# Designing a minibinder for uroporphyrin-III C-methyltransferase

The target was uroporphyrin-III C-methyltransferase.

Target sequence: MKPSAITVQRVYEGLGPEGSYRALVDRMWPRGLRKADLHLDEWARDIAPTQELCKWFSHIEERWEEFRQRYQAELAEPEQQARMAALLDAAGDRPLTLLYGARNTEHNQAVVLHDVLQDYVRHHRKRKKA

Starting binder sequence: SLLEFRDRLGLSELEEEYGPEIFTGPHTPEQRRELVRLQAREARAQIAERRKFNGSPEDLEDLAEDERFIERALAAQ

Co-folded model of the target and the binder:
Amino acid sequence: MKPSAITVQRVYEGLGPEGSYRALVDRMWPRGLRKADLHLDEWARDIAPTQELCKWFSHIEERWEEFRQRYQAELAEPEQQARMAALLDAAGDRPLTLLYGARNTEHNQAVVLHDVLQDYVRHHRKRKKA
Amino acid sequence: SLLEFRDRLGLSELEEEYGPEIFTGPHTPEQRRELVRLQAREARAQIAERRKFNGSPEDLEDLAEDERFIERALAAQ
Repeated sequence: MKPSAITVQRVYEGLGPEGSYRALVDRMWPRGLRKADLHLDEWARDIAPTQELCKWFSHIEERWEEFRQRYQAELAEPEQQARMAALLDAAGDRPLTLLYGARNTEHNQAVVLHDVLQDYVRHHRKRKKA
Repeated sequence: SLLEFRDRLGLSELEEEYGPEIFTGPHTPEQRRELVRLQAREARAQIAERRKFNGSPEDLEDLAEDERFIERALAAQ
């Protein structure tokens, strides 16, 4: 099964459409938000970049291209592949909304994960006949 | 108020440990001071953790503003 769409959404600007499976993909909880105020389906913190990678990147724009490549490499590891599969299974055929906190809406981990998940779906979620 | 502090800084530990009723009182002045101190401890731990992930001037300024808010709340007790 695959989600009908995969989107990214900055958590301070909205939570995505109703009916979507809402997964927060930050390793650290977003500043100033309470769990009770969010209607997350999942805090997928373990699929987020490692603490080491996050700290190294620190949202420094000059490091974006290397960050993207290193996060892609993390996501290629078997454990992260399994987490990607589990996330897609949990969303089912609902829209999957990847929530994130970063200020830069174009250069953040959720954008990388979105692209990797779209590619994963194209290559691993082909429909099979019964 | 304890709720304002909680909401401003996104805190959860007191209600997870004691239930949400801990915020609605009534509280003695000593109880209130202790609850504010516990909230400040949680908030400062979150700030310290967030500094590990952030290097941008805007994000660091936000954390400094949060620290000043915590200091004011403690001083008011």

All structures and outcomes described here were computed, and none was measured in an experiment.

In round 1, G10L and R50M together ranked worse than the starting design, which served as the reference. The changes put a branched side chain into a binder loop and removed a positive charge from helix 4. Neither design could be placed reliably on the target, so no contacts explained the difference.

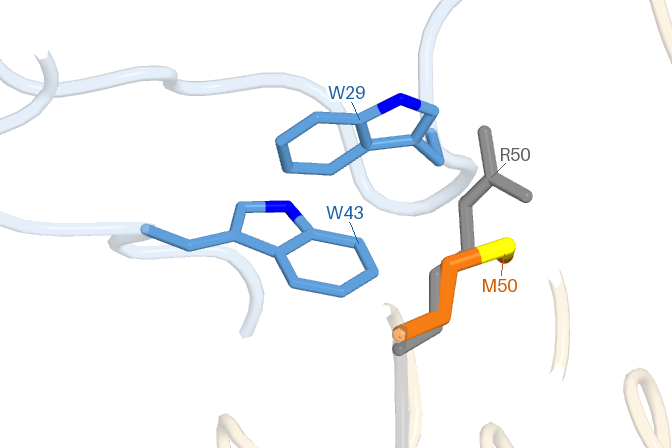
R50M near target Trp29 and Trp43, with the old binder overlaid on the new pose, the old side chain gray, the new one orange and target residues blue. In every panel, a dashed line is a polar contact in that particular model; the text follows the consensus of the predictions, so the two can differ.

Round 2 combined L9Q, G55N and D66Y, and was predicted to be deleterious. Helix 1 lost a hydrophobic side chain, a loop lost a flexible glycine, and helix 5 traded an acid for an aromatic ring. The binder's placement stayed uncertain, as did the cause.

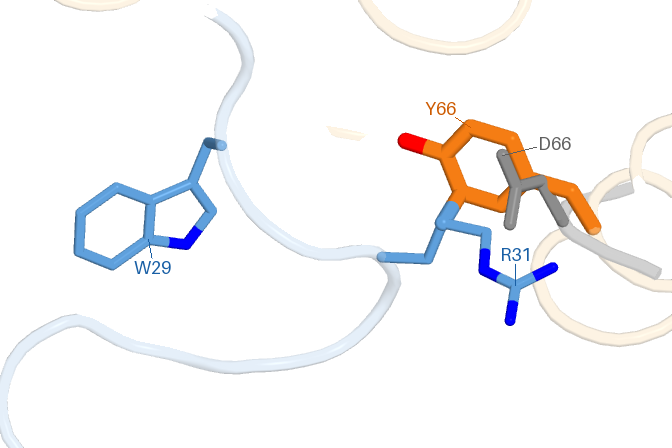
D66Y near target Trp29 and Arg31, with the old binder overlaid on the new pose.

G10S, E16W and L63Q, in round 3, were computed to be unfavorable. They added a loop hydroxyl, replaced a charge on helix 2 with a bulky ring and made helix 5 more polar, without producing a dependable interface.

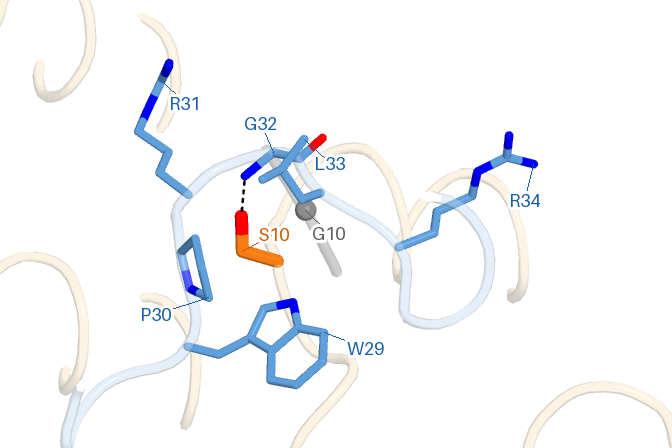
G10S beside the target stretch from Trp29 to Arg34.

Round 4 paired E15V with G55D and ranked worse. Valine generally suits helices less well than glutamate, and aspartate restricts a loop more than glycine, but there were no trustworthy contacts to interpret. The starting design remained the reference.

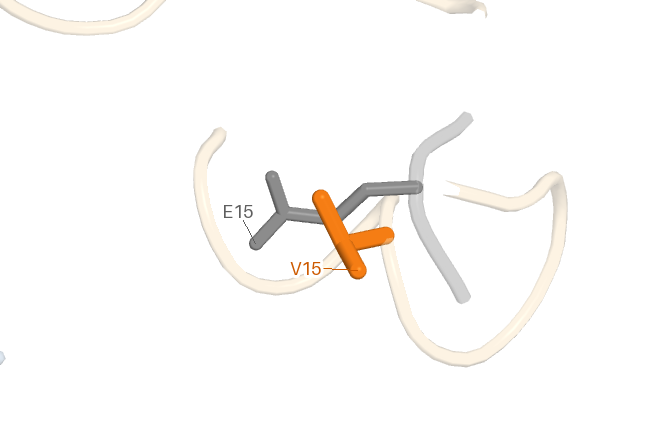
E15V, with the old binder overlaid on the new pose and no target residue near enough to draw.

In round 5, F53Y and N54S were predicted to be beneficial, and the variant became the reference. The binder now had a well-defined position on the target. Its Tyr53, on helix 4, lay against target Met28, Gln51, Cys54 and Lys55 and formed a hydrogen bond to Gln51, while its Ser54 only grazed target Ser58.

Tyrosine plausibly suited this mixed patch because it offers a ring for the sulfur-containing side chains and the lysine's carbon chain, plus a hydroxyl for a polar partner. Because the changes came together, neither could take the credit alone.

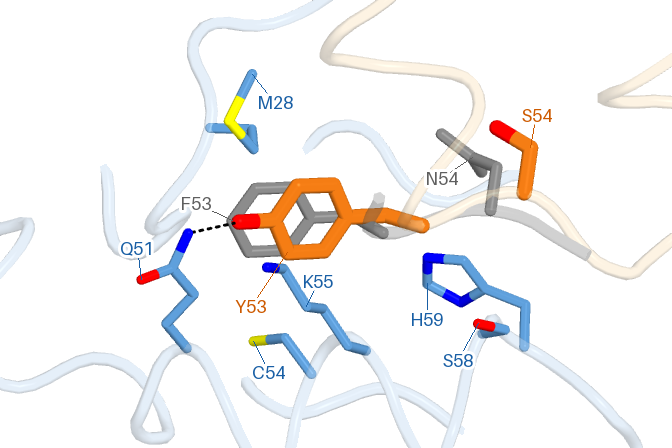
F53Y and N54S with target Met28, Gln51, Cys54, Lys55, Ser58 and His59.

Round 6 brought R6I, R8Q and Y53W, which were predicted to be strongly damaging. In the reference, binder Arg6 rested against target Arg34, and binder Arg8 brushed target Gly32. The variant had no reliable placement. Tryptophan may have been a poor fit for the tyrosine's patch, though the lost arginines could also have mattered.

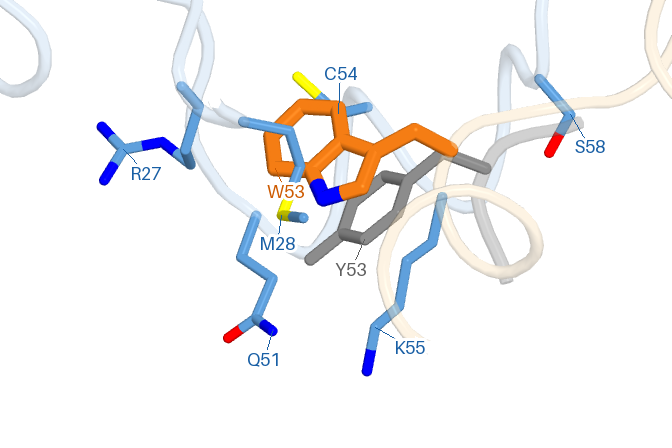
Y53W overlaid on the reference pose, near target Met28, Gln51, Cys54 and Lys55.

Y53K alone, in round 7, ranked far worse. A flexible, positive chain replaced the ring that had lain against target Met28 and Lys55, and the binding arrangement became uncertain. This isolated binder position 53 as important. Lysine probably could not reproduce the ring's broad contact, and target Lys55 may have repelled it.

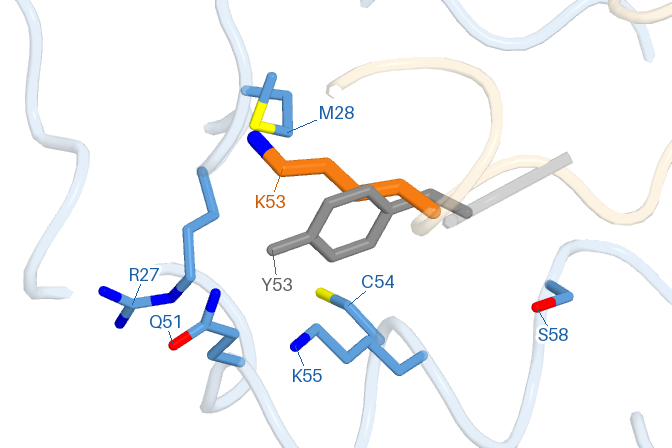
Y53K superimposed on the reference pose, near target Met28, Gln51, Cys54 and Lys55.

Round 8, with R6N, E15P and E58D, was computed to be highly unfavorable. Binder Arg6 had touched target Arg34, binder Glu15 had formed a salt bridge with that same residue, and binder Glu58 had leaned on target Arg103. No convincing complex remained. Proline both removes the charge and tends to disrupt a helix, making it a reasonable but unproven suspect.

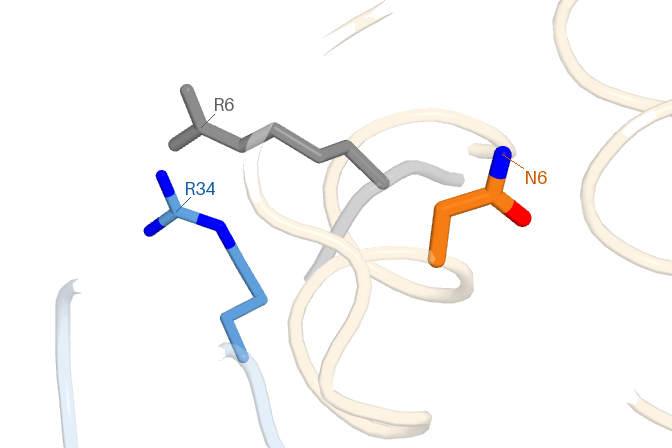
R6N overlaid on the reference pose, beside target Arg34.

The single change in round 9, D62N, was predicted to be deleterious. Binder Asp62 had made salt bridges to target Arg31 and Arg103, along with packing and a backbone hydrogen bond involving Arg31. Asparagine has nearly the same shape but no charge, so the loss of a clear placement suggested that the charge mattered.

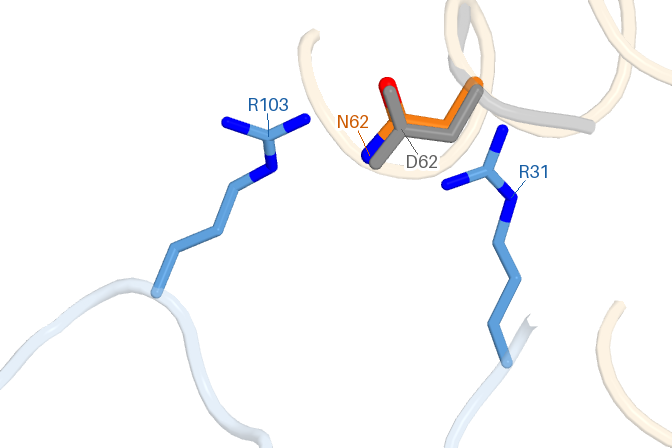
D62N overlaid on the reference pose, with target Arg31 and Arg103.

With R6E in round 10, the design was predicted to bind more weakly. Binder Arg6 had sat close to the similarly charged target Arg34, so reversing its charge might have been expected to help. Instead, the binder's position became uncertain. The arginine's packing or its role within the binder may have counted for more, but the contacts did not settle this.

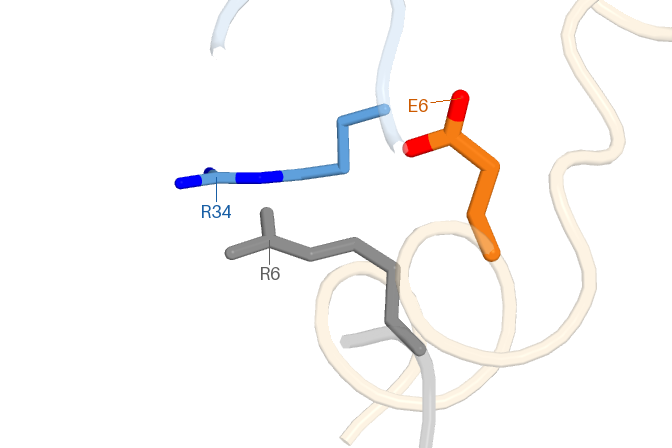
R6E beside target Arg34.

Round 11 tried Y53H with L63K and ranked far worse. Histidine offered a smaller, more polar ring to the patch around target Met28 and Cys54. Binder Leu63 had made no consistent contact with the target, though it may have supported the binder's fold. Either change could have cost the design its defined placement.

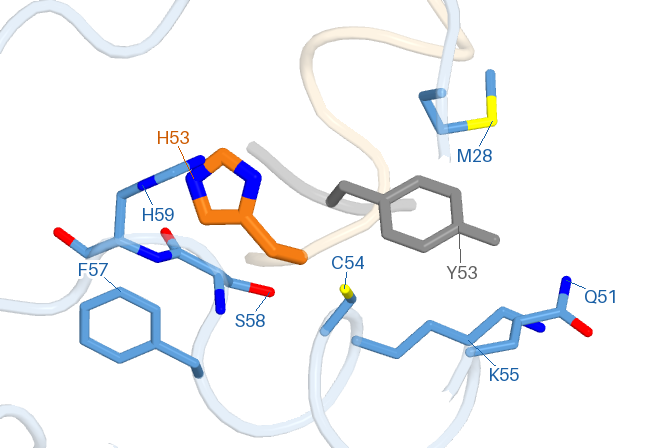
Y53H overlaid on the reference pose, among target residues including Met28, Gln51, Cys54 and Lys55.

G10Q and L11Y were computed to be unfavorable in round 12. Binder Gly10 had skimmed target Gly32, Leu33 and Arg34, and binder Leu11 had lightly touched that arginine. Larger side chains might have crowded this approach, but the variant's geometry was too uncertain to tell.

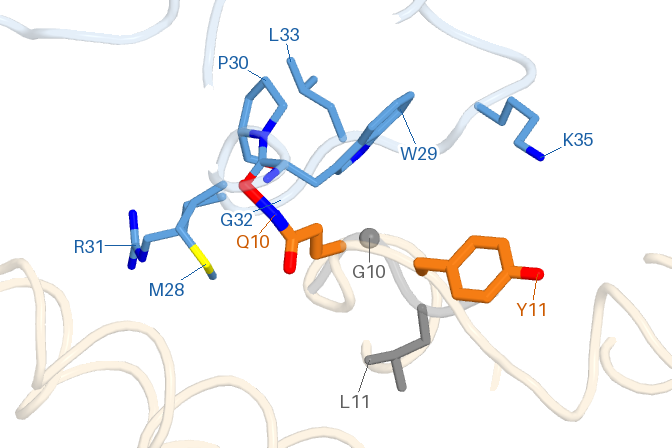
G10Q and L11Y with target Met28 through Leu33, and Lys35.

In round 13, Y53F and S54D were predicted to be damaging. Phenylalanine kept the ring but lacked the hydroxyl, the likely hydrogen-bonding partner of target Gln51, while aspartate added a charge near target Ser58. The complex became poorly defined, which fitted a role for the hydroxyl without isolating it.

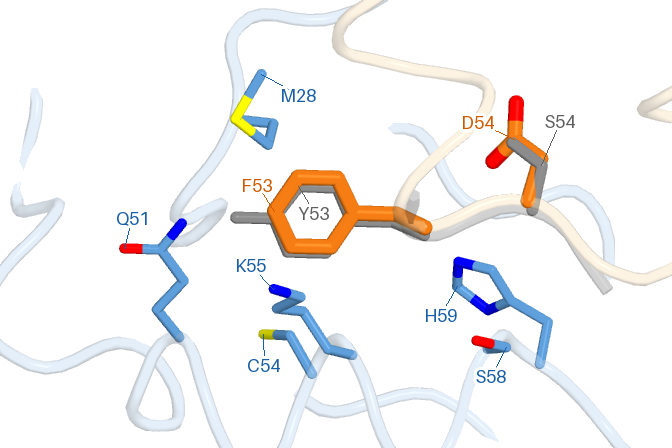
Y53F and S54D with target Met28, Gln51, Cys54, Lys55, Ser58 and His59.

The round 14 variant, carrying G10Q, E16W and R50W, was predicted to bind much more weakly. Binder Arg50 had hydrogen-bonded to the backbone of target Trp29 and rested against target Arg31. Binder Gly10 and Glu16 had made only glancing contacts, the latter with target Lys35. Every change added bulk, and with no dependable placement their effects could not be separated.

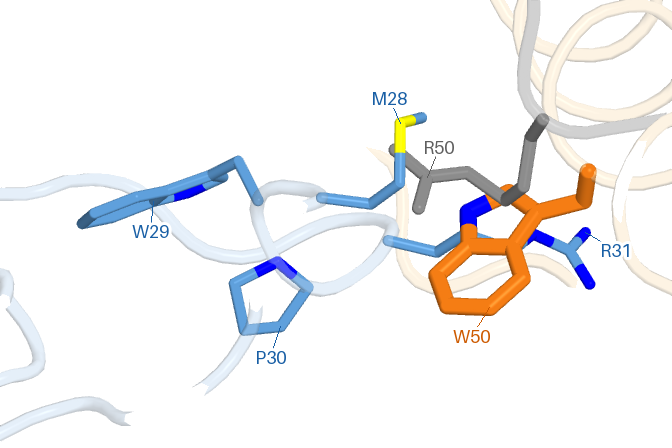
R50W with target Met28, Trp29, Pro30 and Arg31.

Round 15 combined G10S and E58M, and ranked worse. Serine enlarged the loop residue near target Gly32, and methionine replaced an acid that had lain against target Arg103. Either could have unsettled the complex, which was no longer modelled with confidence.

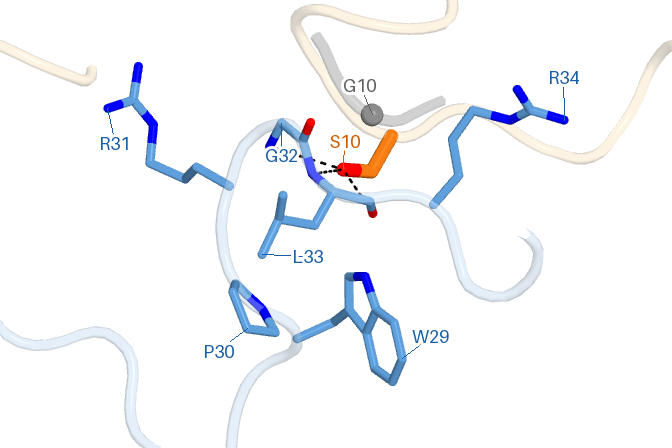
G10S alongside target Trp29 through Arg34.

On its own in round 16, G10A was predicted to be strongly deleterious. Binder Gly10 had only brushed target Gly32 through Arg34, yet an added methyl group left the binder without a clear position. Such light contacts did not explain so large an effect. The loop may have needed a backbone shape or close approach that glycine alone allows, consistent with every tested replacement of Gly10 appearing in a variant that ranked worse.

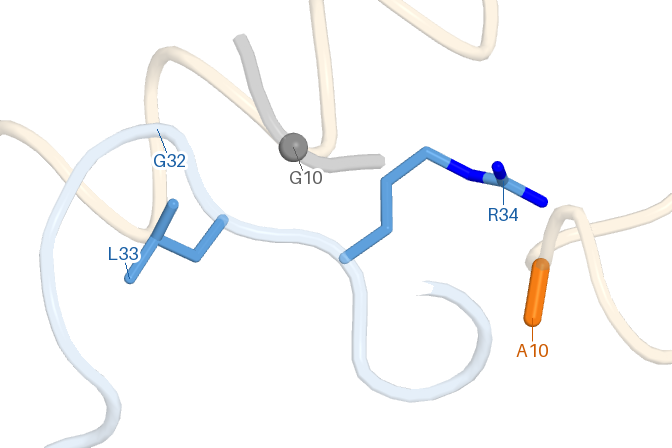
G10A overlaid on the reference pose, near target Gly32, Leu33 and Arg34.

R6E, E49N and R50L, in round 17, were computed to be highly unfavorable. Binder Glu49 had pressed against target Met28, and leucine's side chain could not supply the hydrogen bond from binder Arg50 to target Trp29. No reliable interface emerged. The setback exceeded that of R6E alone, suggesting that at least one of the helix 4 changes added harm.

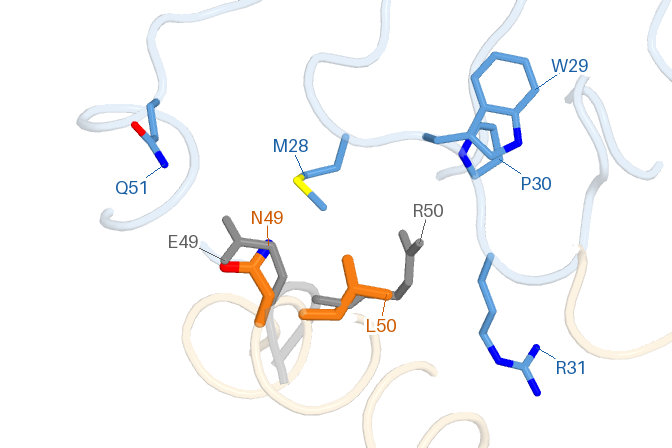
R50L and E49N overlaid on the reference pose, with target Met28 through Arg31, and Gln51.

Round 18 tested L9I, which was predicted to be advantageous and was carried into a new reference. Like the leucine before it, binder Ile9 made only slight contact with target Gly32. The differences lay elsewhere: binder Leu11 now nestled against target Trp29 and Lys35, while binder Glu15 lost its salt bridge to target Arg34. The differently branched side chain may have shifted the neighboring loop.

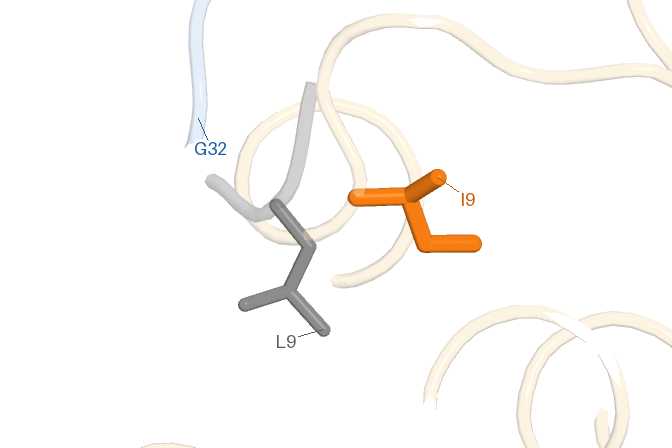
L9I beside target Gly32.

With I9M, S12D and K52Q in round 19, the design was predicted to bind much more tightly and became the reference. Binder Ser12 had lacked a steady partner, whereas Asp12 lay against target Arg34, formed a salt bridge with it and hydrogen-bonded to the backbone of target Lys35. Binder Lys52 had held a positive charge beside target Lys55, and Gln52 kept the packing while replacing that likely repulsion with a hydrogen bond. Binder Met9 still only grazed target Gly32.

Nearby, binder Glu15 regained its salt bridge to target Arg34. Binder Leu11 gained a backbone hydrogen bond to that arginine but lost its packing against target Trp29 and Lys35, and binder Arg50 lost contact with target Met28. Better charge matching was a plausible reason for the gain, although no change was tested separately.

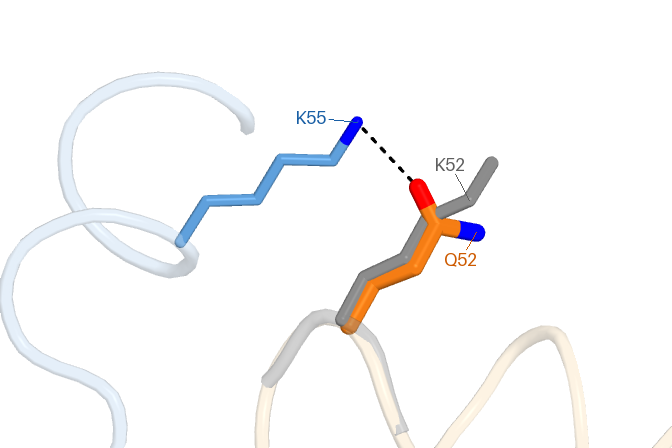
K52Q beside target Lys55.

The round 19 design was the best overall and ranked far better than the start, from which it differed by L9M, S12D, K52Q, F53Y and N54S.

Final binder sequence: SLLEFRDRMGLDELEEEYGPEIFTGPHTPEQRRELVRLQAREARAQIAERRQYSGSPEDLEDLAEDERFIERALAAQ

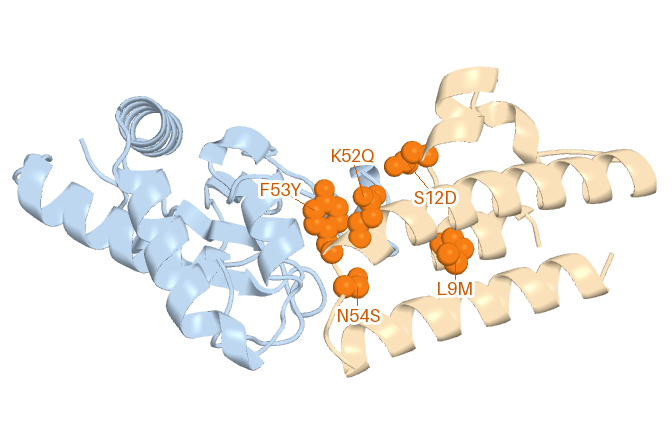
The whole final complex, with the target pale blue, the binder pale orange and side chains that differ from the start shown as orange spheres.

The predictions favored a binder that met this target's positive surface with acids. In the confidently modelled final complex, binder Asp12 and Glu15 paired with target Arg34, and binder Glu16 with target Lys35. Binder Asp62 and Asp66 engaged target Arg31, while binder Asp62 and Glu58 met target Arg103. Opposite target Lys55, the favored design carried a neutral hydrogen-bonding glutamine at position 52.

They also favored tyrosine at binder position 53 for the patch formed by target Met28, Gln51, Cys54 and Lys55, and glycine at binder position 10. Arginine at binder position 50 appeared useful for reaching the backbone of target Trp29, though it was only ever changed in combination. The clearest things to avoid in the binder were lysine at 53, even a small side chain at 10, and loss of the charge at 62. Charge matching was not a universal guide: binder Arg6 and Arg8 remained near target arginines, and turning Arg6 into glutamate was predicted to weaken binding.